Engineer: What is the target?

Analyst: It is YceD, the large ribosomal RNA subunit accumulation protein from Gammaproteobacteria. The binder is a helical minibinder of 63 residues.

Engineer: The target sequence is MSLGWSRRAPVDTLVSTETALEFAIPLAELPRVAFELIAKDGDAMGHVRFSRQQGQAIADLQVKAQPEVVCQRCMQTMRWPVDVTTRIALVVDFDAADRVPEGLEVFLVEGDSVSVRDLVDEEVMLALPAVARHEEGSECAGRELRLPGQEAESPEEAAAAQVQKPFAQLGELLKRK

The starting binder is QSAREEFEAFLEEYENFLENPKGFLKYYGKGEIEDFEKKEKQMKIFFKRKFKKLLAKLEKEEQ

Folding the sequences together gives this model.
Amino acid sequence: MSLGWSRRAPVDTLVSTETALEFAIPLAELPRVAFELIAKDGDAMGHVRFSRQQGQAIADLQVKAQPEVVCQRCMQTMRWPVDVTTRIALVVDFDAADRVPEGLEVFLVEGDSVSVRDLVDEEVMLALPAVARHEEGSECAGRELRLPGQEAESPEEAAAAQVQKPFAQLGELLKRK
Amino acid sequence: QSAREEFEAFLEEYENFLENPKGFLKYYGKGEIEDFEKKEKQMKIFFKRKFKKLLAKLEKEEQ
Repeated sequence: MSLGWSRRAPVDTLVSTETALEFAIPLAELPRVAFELIAKDGDAMGHVRFSRQQGQAIADLQVKAQPEVVCQRCMQTMRWPVDVTTRIALVVDFDAADRVPEGLEVFLVEGDSVSVRDLVDEEVMLALPAVARHEEGSECAGRELRLPGQEAESPEEAAAAQVQKPFAQLGELLKRK
Repeated sequence: QSAREEFEAFLEEYENFLENPKGFLKYYGKGEIEDFEKKEKQMKIFFKRKFKKLLAKLEKEEQ
């Protein structure tokens, strides 16, 4: 029976059985990714293979996705290509994380179990940009030409700009306590 | 161009985390933290990975 992308399983089980699967995970099912995206259509697609190499629990992961993000120049959406191939050391505590050899990325596991969804959510989160713009030379639809001194004139433009700065309000909230 | 801007945005987020780790983690996790030490370690690992990716991008763009 194949292990689905949403099922958590003990790391030791995954590596000892050399579990492998191909996946297509809706972006809406990636908790942290879905929280960051306005439009959640599309899938994160790829494959993973678990193994143990020289005592280290390993996940060899490939992920491709095209989440929608907001262009910070024209404030319209754009697809952001994600194409990640990585080898991840699965560790259960912080001390083990510090001993991971150079060349491996680290994933600190909750308890002793992980799902493919957990790994993919982390990788896509890492690939999302803080600032996105359409390619140089595009018109960016010419949505709004800002002359010197002009400001954003609509709540939608102001709200979209704030989506790219999720922590901007933190100082305000902490001061009120 | 974009690599530099991403790196500068990363530094701003990292500085916010360092100034008040508990406040940062509560905002990101929507208020509740059961194991602050573990969440802080996980966030440090995330920032370290992000830093490495952005630095590699910046080095390629400047060459």

Where is the site?

Analyst: It spans a target helix carrying E122, E123, M125 and L126, a strand from E105 to L108, and loops bearing P129, R133 and F167. All structures and binding effects here are a model's predictions, not measurements. Each trial changes the best design so far, called the reference.

Engineer: True or false: Y27->T/K50->M makes the design a weaker binder.

Analyst: False; predicted binding barely shifts, so the reference stays. On binder helix 2, position 27 trades the target's L170 for F35 as the pose moves. On helix 3, methionine keeps K50's contact with the target's L126 but loses its hydrogen bonds to the backbone of L126 and L128. Those bonds seem dispensable in this combination.

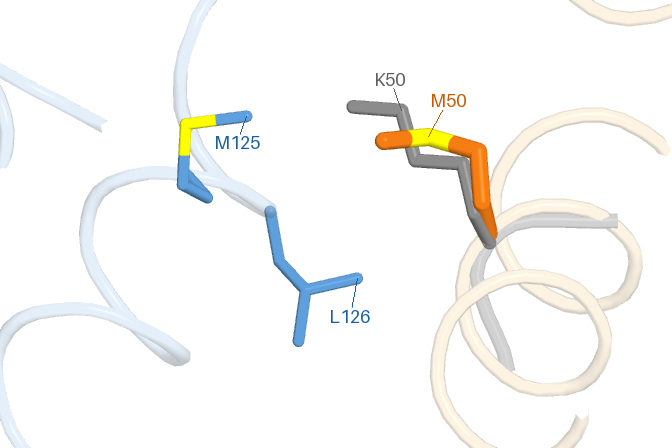
K50->M near target M125 and L126, with the old binder laid onto the new pose, the old side chain gray, the new one orange and target residues blue. These views use one predicted model apiece and draw its polar contacts as dashes; the discussion ignores those that don't recur across predictions.

Engineer: Is binding diminished in the F46->E variant?

Analyst: Yes, greatly, in the prediction, and the change is dropped. F46, on helix 3, rests against the target's M125 and L126. With glutamate, the model cannot place the binder reliably. A negative charge probably suits neither that nonpolar patch nor its acidic neighbours.

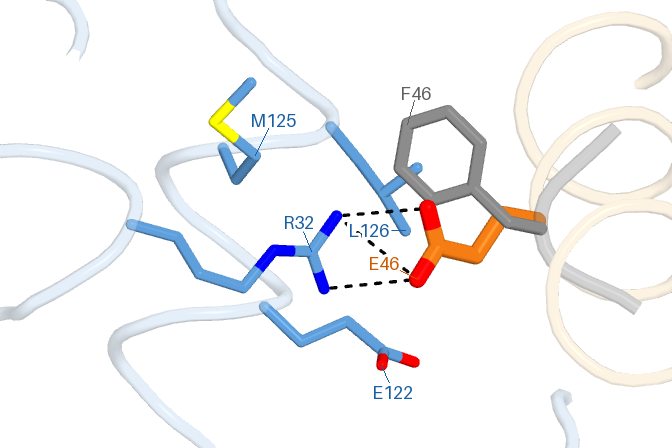
F46->E beside target R32, E122, M125 and L126.

Engineer: Suppose E6->F/K50->F were present. Would this become a poorer binder?

Analyst: Yes, a far poorer one by prediction, so neither is kept. E6, on helix 1, touches the target's P129, while K50 bonds to the backbone nearby. The variant has no trustworthy pose. Rigid rings may fit badly here, but either change could be responsible.

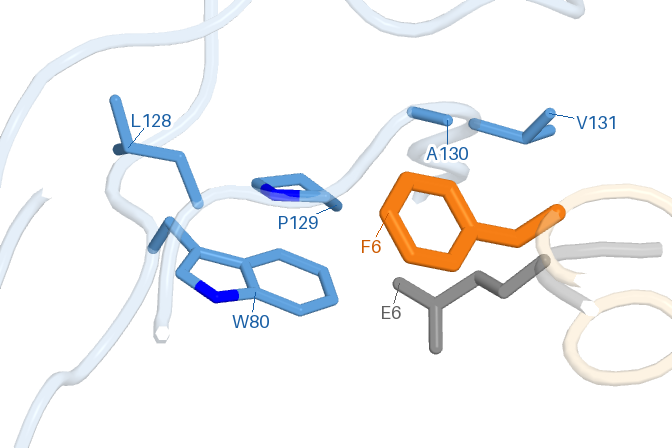
E6->F near target W80, P129, A130 and V131, with the variant laid onto the earlier pose.

Engineer: True or false: K41->Q/K53->R weakens binding.

Analyst: False, predicted binding strengthens, and this becomes the reference. Both sit on helix 3. Glutamine keeps K41's contact with the target's F94 but leaves L108. Arginine retains K53's contact with L126 and adds salt bridges to E105 and E123, plausibly because its broad charged tip can span both acids. The binder's E6 also gains hydrogen bonds to the backbone of target A130 and V131. This trial cannot divide the credit.

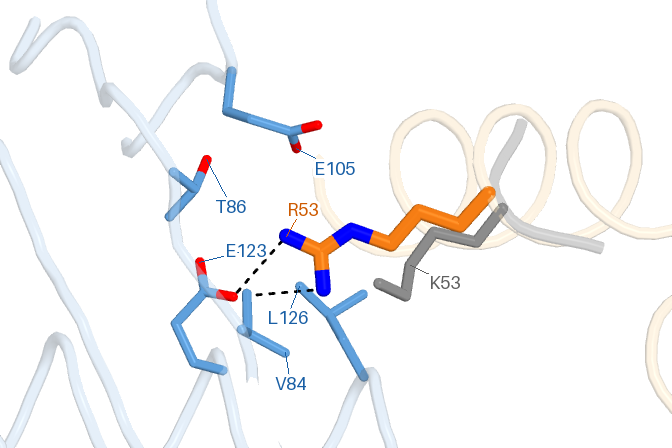
K53->R beside target E105, E123 and L126.

Engineer: Is binding diminished with I45->R/F46->L?

Analyst: Yes, predicted binding falls sharply, and both are discarded. I45, on helix 3, nestles against the target's F94, V106 and L108. Arginine leaves F94, though it bonds to the V106 backbone and pairs with E122. Leucine at 46 keeps E122 but loses M125 and L126. The new polar contacts apparently cannot replace the lost hydrophobic packing.

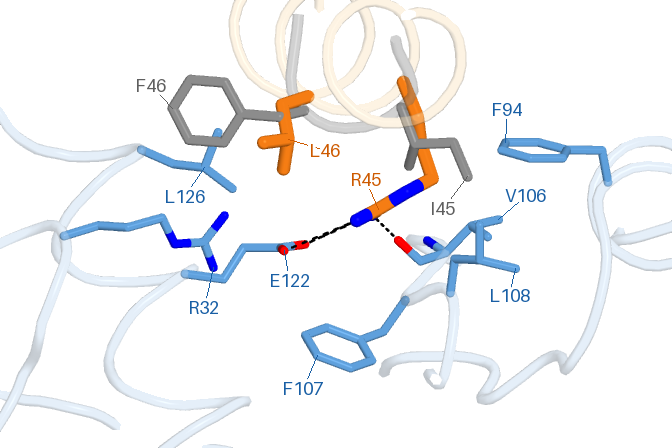
I45->R/F46->L among target F94, V106, L108, E122 and L126.

Engineer: Suppose the binder carried E5->D/K39->L. Would it bind more poorly?

Analyst: Yes, it is expected to, so the reference holds. On helix 1, the shorter aspartate keeps E5's salt bridge to the target's R133 but no longer reaches V131. On helix 3, leucine gives up K39's salt bridge with E110 and touches L174 instead. Either loss could matter.

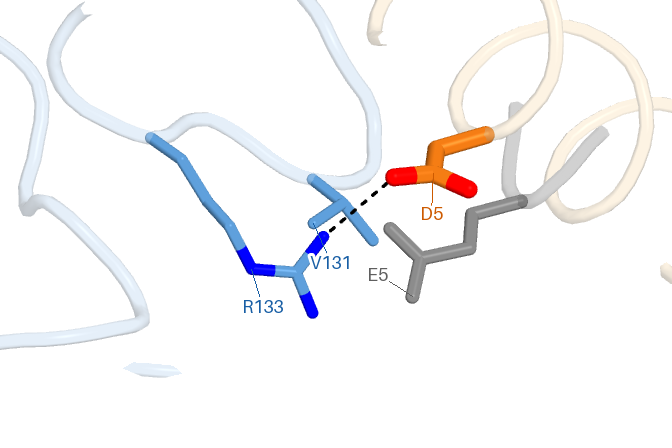
E5->D beside target V131 and R133.

Engineer: True or false: F24->Y/R53->H makes it a weaker binder.

Analyst: True, it is predicted to be weaker, and neither is carried forward. F24, on helix 2, lies against the target's F167, L170 and L174, and R53 bridges E105 and E123. Neither replacement holds a consistent contact. Tyrosine's hydroxyl may disfavor the greasy patch, while histidine is shorter than arginine and mostly uncharged. Their effects cannot be separated.

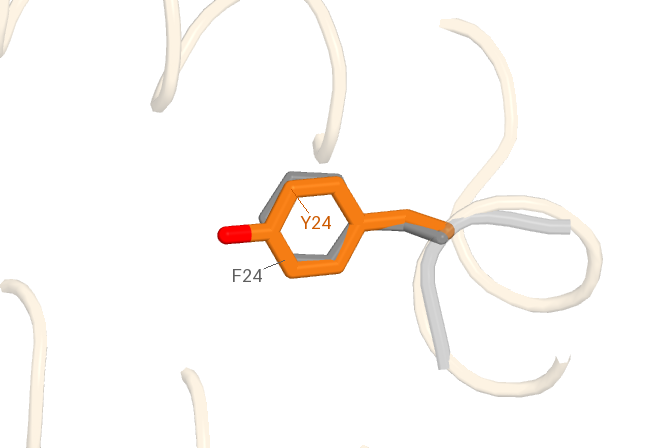
F24->Y, with the old binder laid onto the new pose and no target residue close enough to draw.

Engineer: Is binding diminished in the E5->D/F46->L variant?

Analyst: Yes, severely, according to the model, so the reference is unchanged. The pose moves, and aspartate only grazes the target's R133. Leucine touches E122 and L126 but misses M125. Both variants with leucine at 46 lose M125 and fare very badly, suggesting that the larger ring matters, though neither isolates that change.

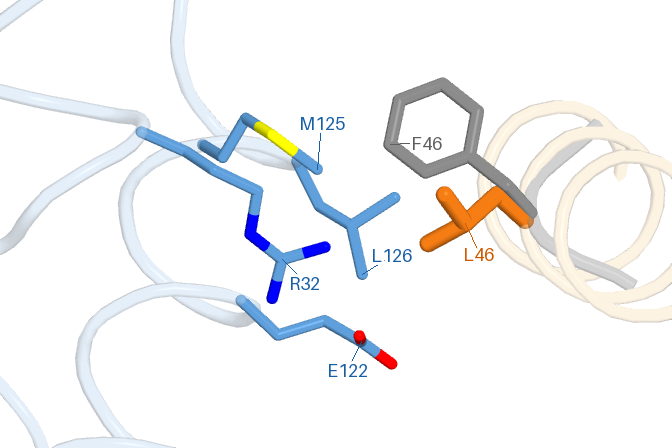
F46->L near target E122, M125 and L126, with the old binder laid onto the new pose.

Engineer: Suppose Q42->W/K50->L were present. Would binding be poorer?

Analyst: Yes, far poorer in the prediction, and both are set aside. Q42, on helix 3, touches the target's L108 and hydrogen-bonds to its backbone, much as K50 does at L126. No dependable pose emerges for the variant. Since methionine was tolerated at 50, lost bonds there are an incomplete explanation; tryptophan's bulk or leucine's branching may contribute.

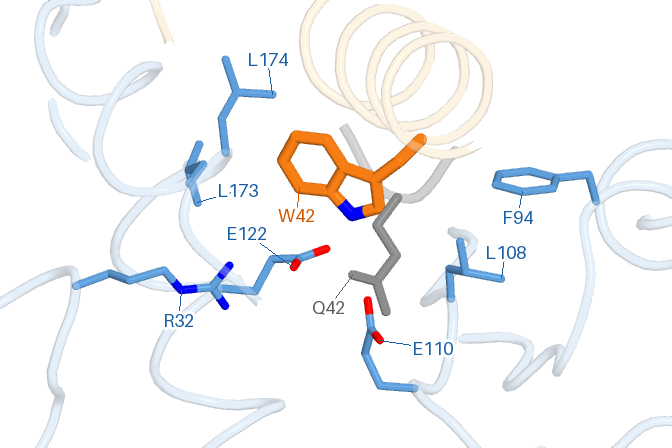
Q42->W near target F94, L108, E110 and E122.

Engineer: True or false: K38->F weakens binding.

Analyst: False; computed binding stays about level, and the change is not adopted. K38, on helix 3, touches the target's L108. The ring extends that contact to V109 and E110, while the binder's E6 loses its contacts with P129 and A130. The gains and losses may cancel.

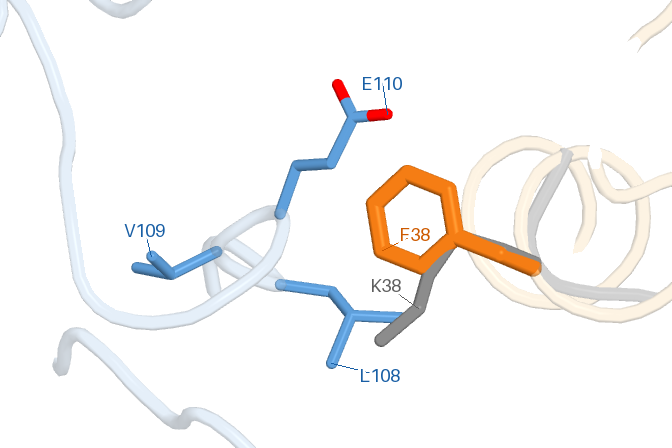
K38->F beside target L108, V109 and E110, with the old binder laid onto the new pose.

Engineer: Is binding diminished by R53->K?

Analyst: No, it is predicted to be essentially undiminished, and the reference keeps arginine. Lysine still touches the target's L126 but loses the salt bridges to E105 and E123. The pose shifts, and the binder's K44 meets F94. This variant differs from the start only by K41->Q, so glutamine may supply much of the earlier gain, although its contacts do not explain why.

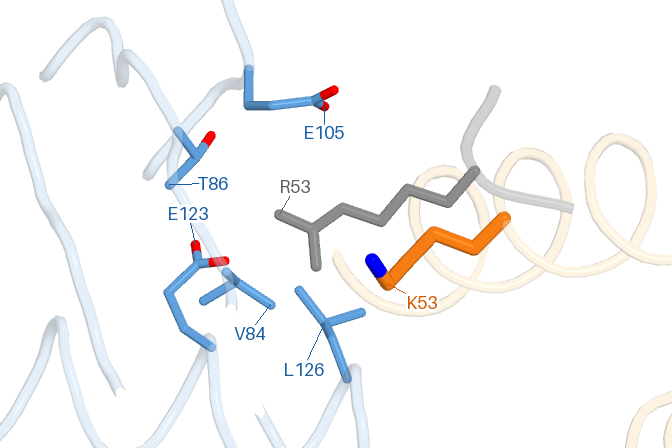
R53->K beside target E105, E123 and L126.

Engineer: Suppose F24->M were present. Would this be a poorer binder?

Analyst: Yes, a poorer one in the model, so phenylalanine stays. Methionine keeps the target's L170 and L174 but loses F167, and the binder's E6 lets go of A130 and V131. A flexible chain may fill this space less well than a nonpolar ring. Losing F167 is probably not the whole reason, since F24 also lost it in variants that held level.

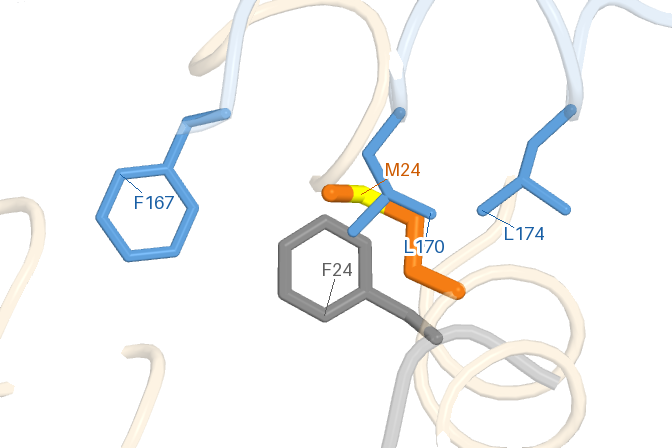
F24->M beside target F167, L170 and L174.

Engineer: True or false: G23->E/K50->E gives a weaker binder.

Analyst: True, much weaker by prediction, and both are rejected. G23, on helix 2, only brushes the target's L174, and the variant cannot be placed with confidence. Glutamate at 50 cannot donate lysine's hydrogen bonds and brings negative charge toward backbone carbonyls, which is plausibly unfavorable. Adding a side chain at 23 could also hurt.

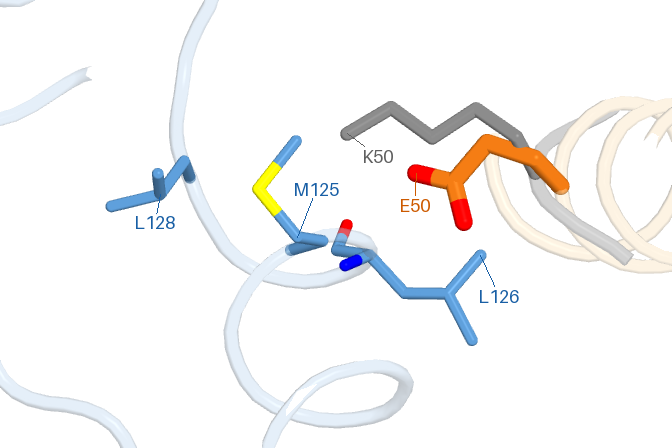
K50->E near target M125, L126 and L128, with the variant laid onto the earlier pose.

Engineer: Is binding diminished in the E13->I variant?

Analyst: No, predicted binding is enhanced, and this becomes the reference. E13, on helix 1, touches the target's F167 and hydrogen-bonds to the A168 backbone. Isoleucine gives up the bond but keeps F167, and the binder's F10 now settles against P129 and A130. A hydrocarbon side chain probably suits that aromatic neighbour better than a charged one.

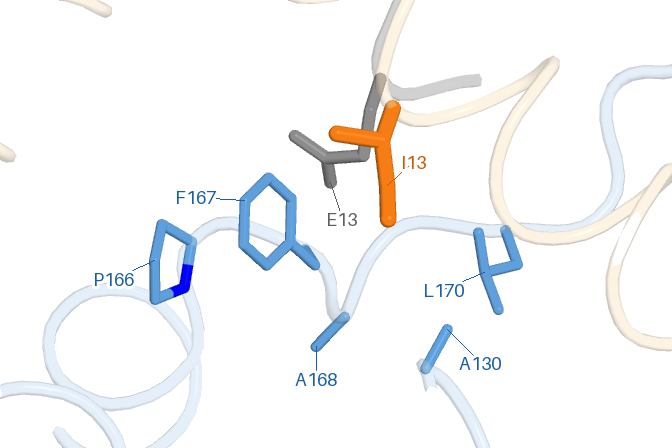
E13->I beside target P166, F167, A168 and L170.

Engineer: Suppose K39->Y were present. Would binding be poorer?

Analyst: Yes, it is expected to be far poorer, so lysine stays. Tyrosine loses the salt bridge to the target's E110 and finds no lasting partner. The pose shifts, breaking the binder's E5 bridge to R133 and E6 bonds to A130 and V131. With the earlier leucine variant, this suggests that position 39 prefers a positive, flexible side chain.

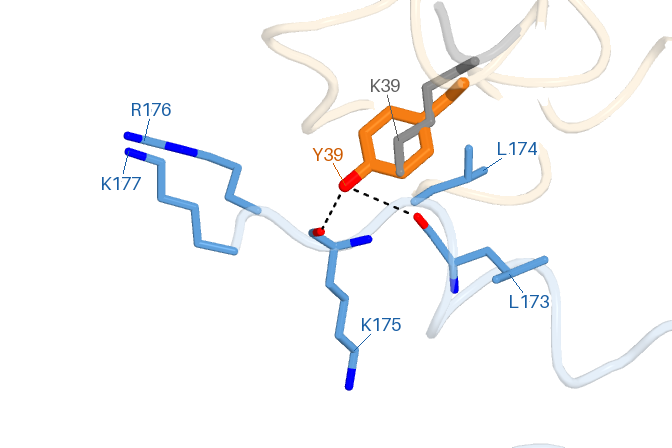
K39->Y near target L173 through K177, with the old binder laid onto the new pose.

Engineer: True or false: K38->F weakens binding now that I13 is present.

Analyst: False; predicted binding again hardly moves, and the reference stands. Here K38 touches the target's L108 and bonds to the V92 backbone. Phenylalanine trades that bond for contact with V109 and E110. The binder's Q42 loses L108 and K39 loses its E110 bridge, so that bridge alone probably does not explain the tyrosine result.

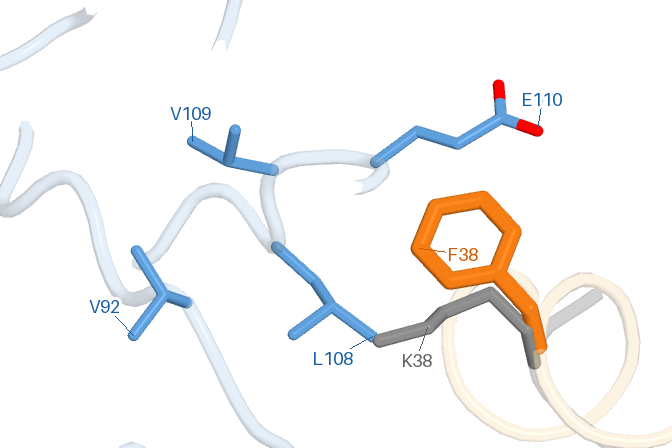
K38->F beside target V92, L108, V109 and E110.

Engineer: Which design is best overall?

Analyst: The one carrying E13->I/K41->Q/K53->R. It is predicted to bind far better than the start, with a confidently modelled interface.

Its sequence is QSAREEFEAFLEIYENFLENPKGFLKYYGKGEIEDFEKKEQQMKIFFKRKFKRLLAKLEKEEQ

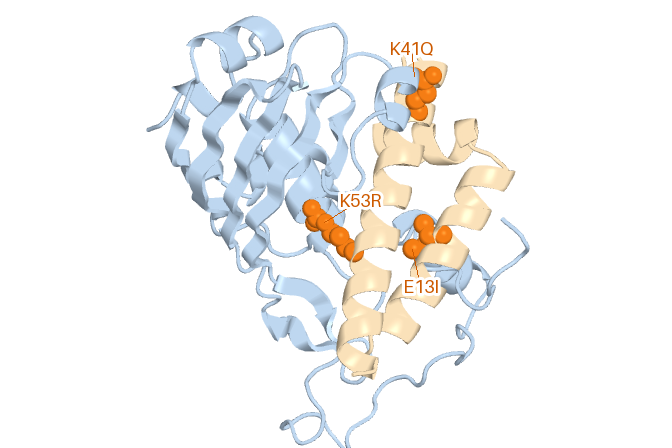
The final complex, with the target pale blue, the binder pale orange and side chains that differ from the start as orange spheres.

Engineer: What does this target want from a binder?

Analyst: The predictions favor a hydrophobic center on helix 3, with F46 against the target's M125 and L126, and I45 against F94, V106 and L108. Around it, the binder's R49 and R53 meet the acidic E105 and E123, though lysine serves about as well at 53. The binder's Q42 and K50 bond to the target backbone, and glutamine is favored at 41 and lysine at 39.

On helix 1, the predictions favor nonpolar I13 beside the target's F167, with E5 reaching R133 and E6 the backbone of A130 and V131. Phenylalanine is preferred at 24, although it is not among the final design's contacts, and 38 accepts lysine or phenylalanine.

They argue against glutamate at 46, methionine at 24 and tyrosine at 39. Leucine at 46, arginine at 45, bulky rings at 6 or 42, and phenylalanine, leucine or glutamate at 50 also look risky, though each appears only alongside another change.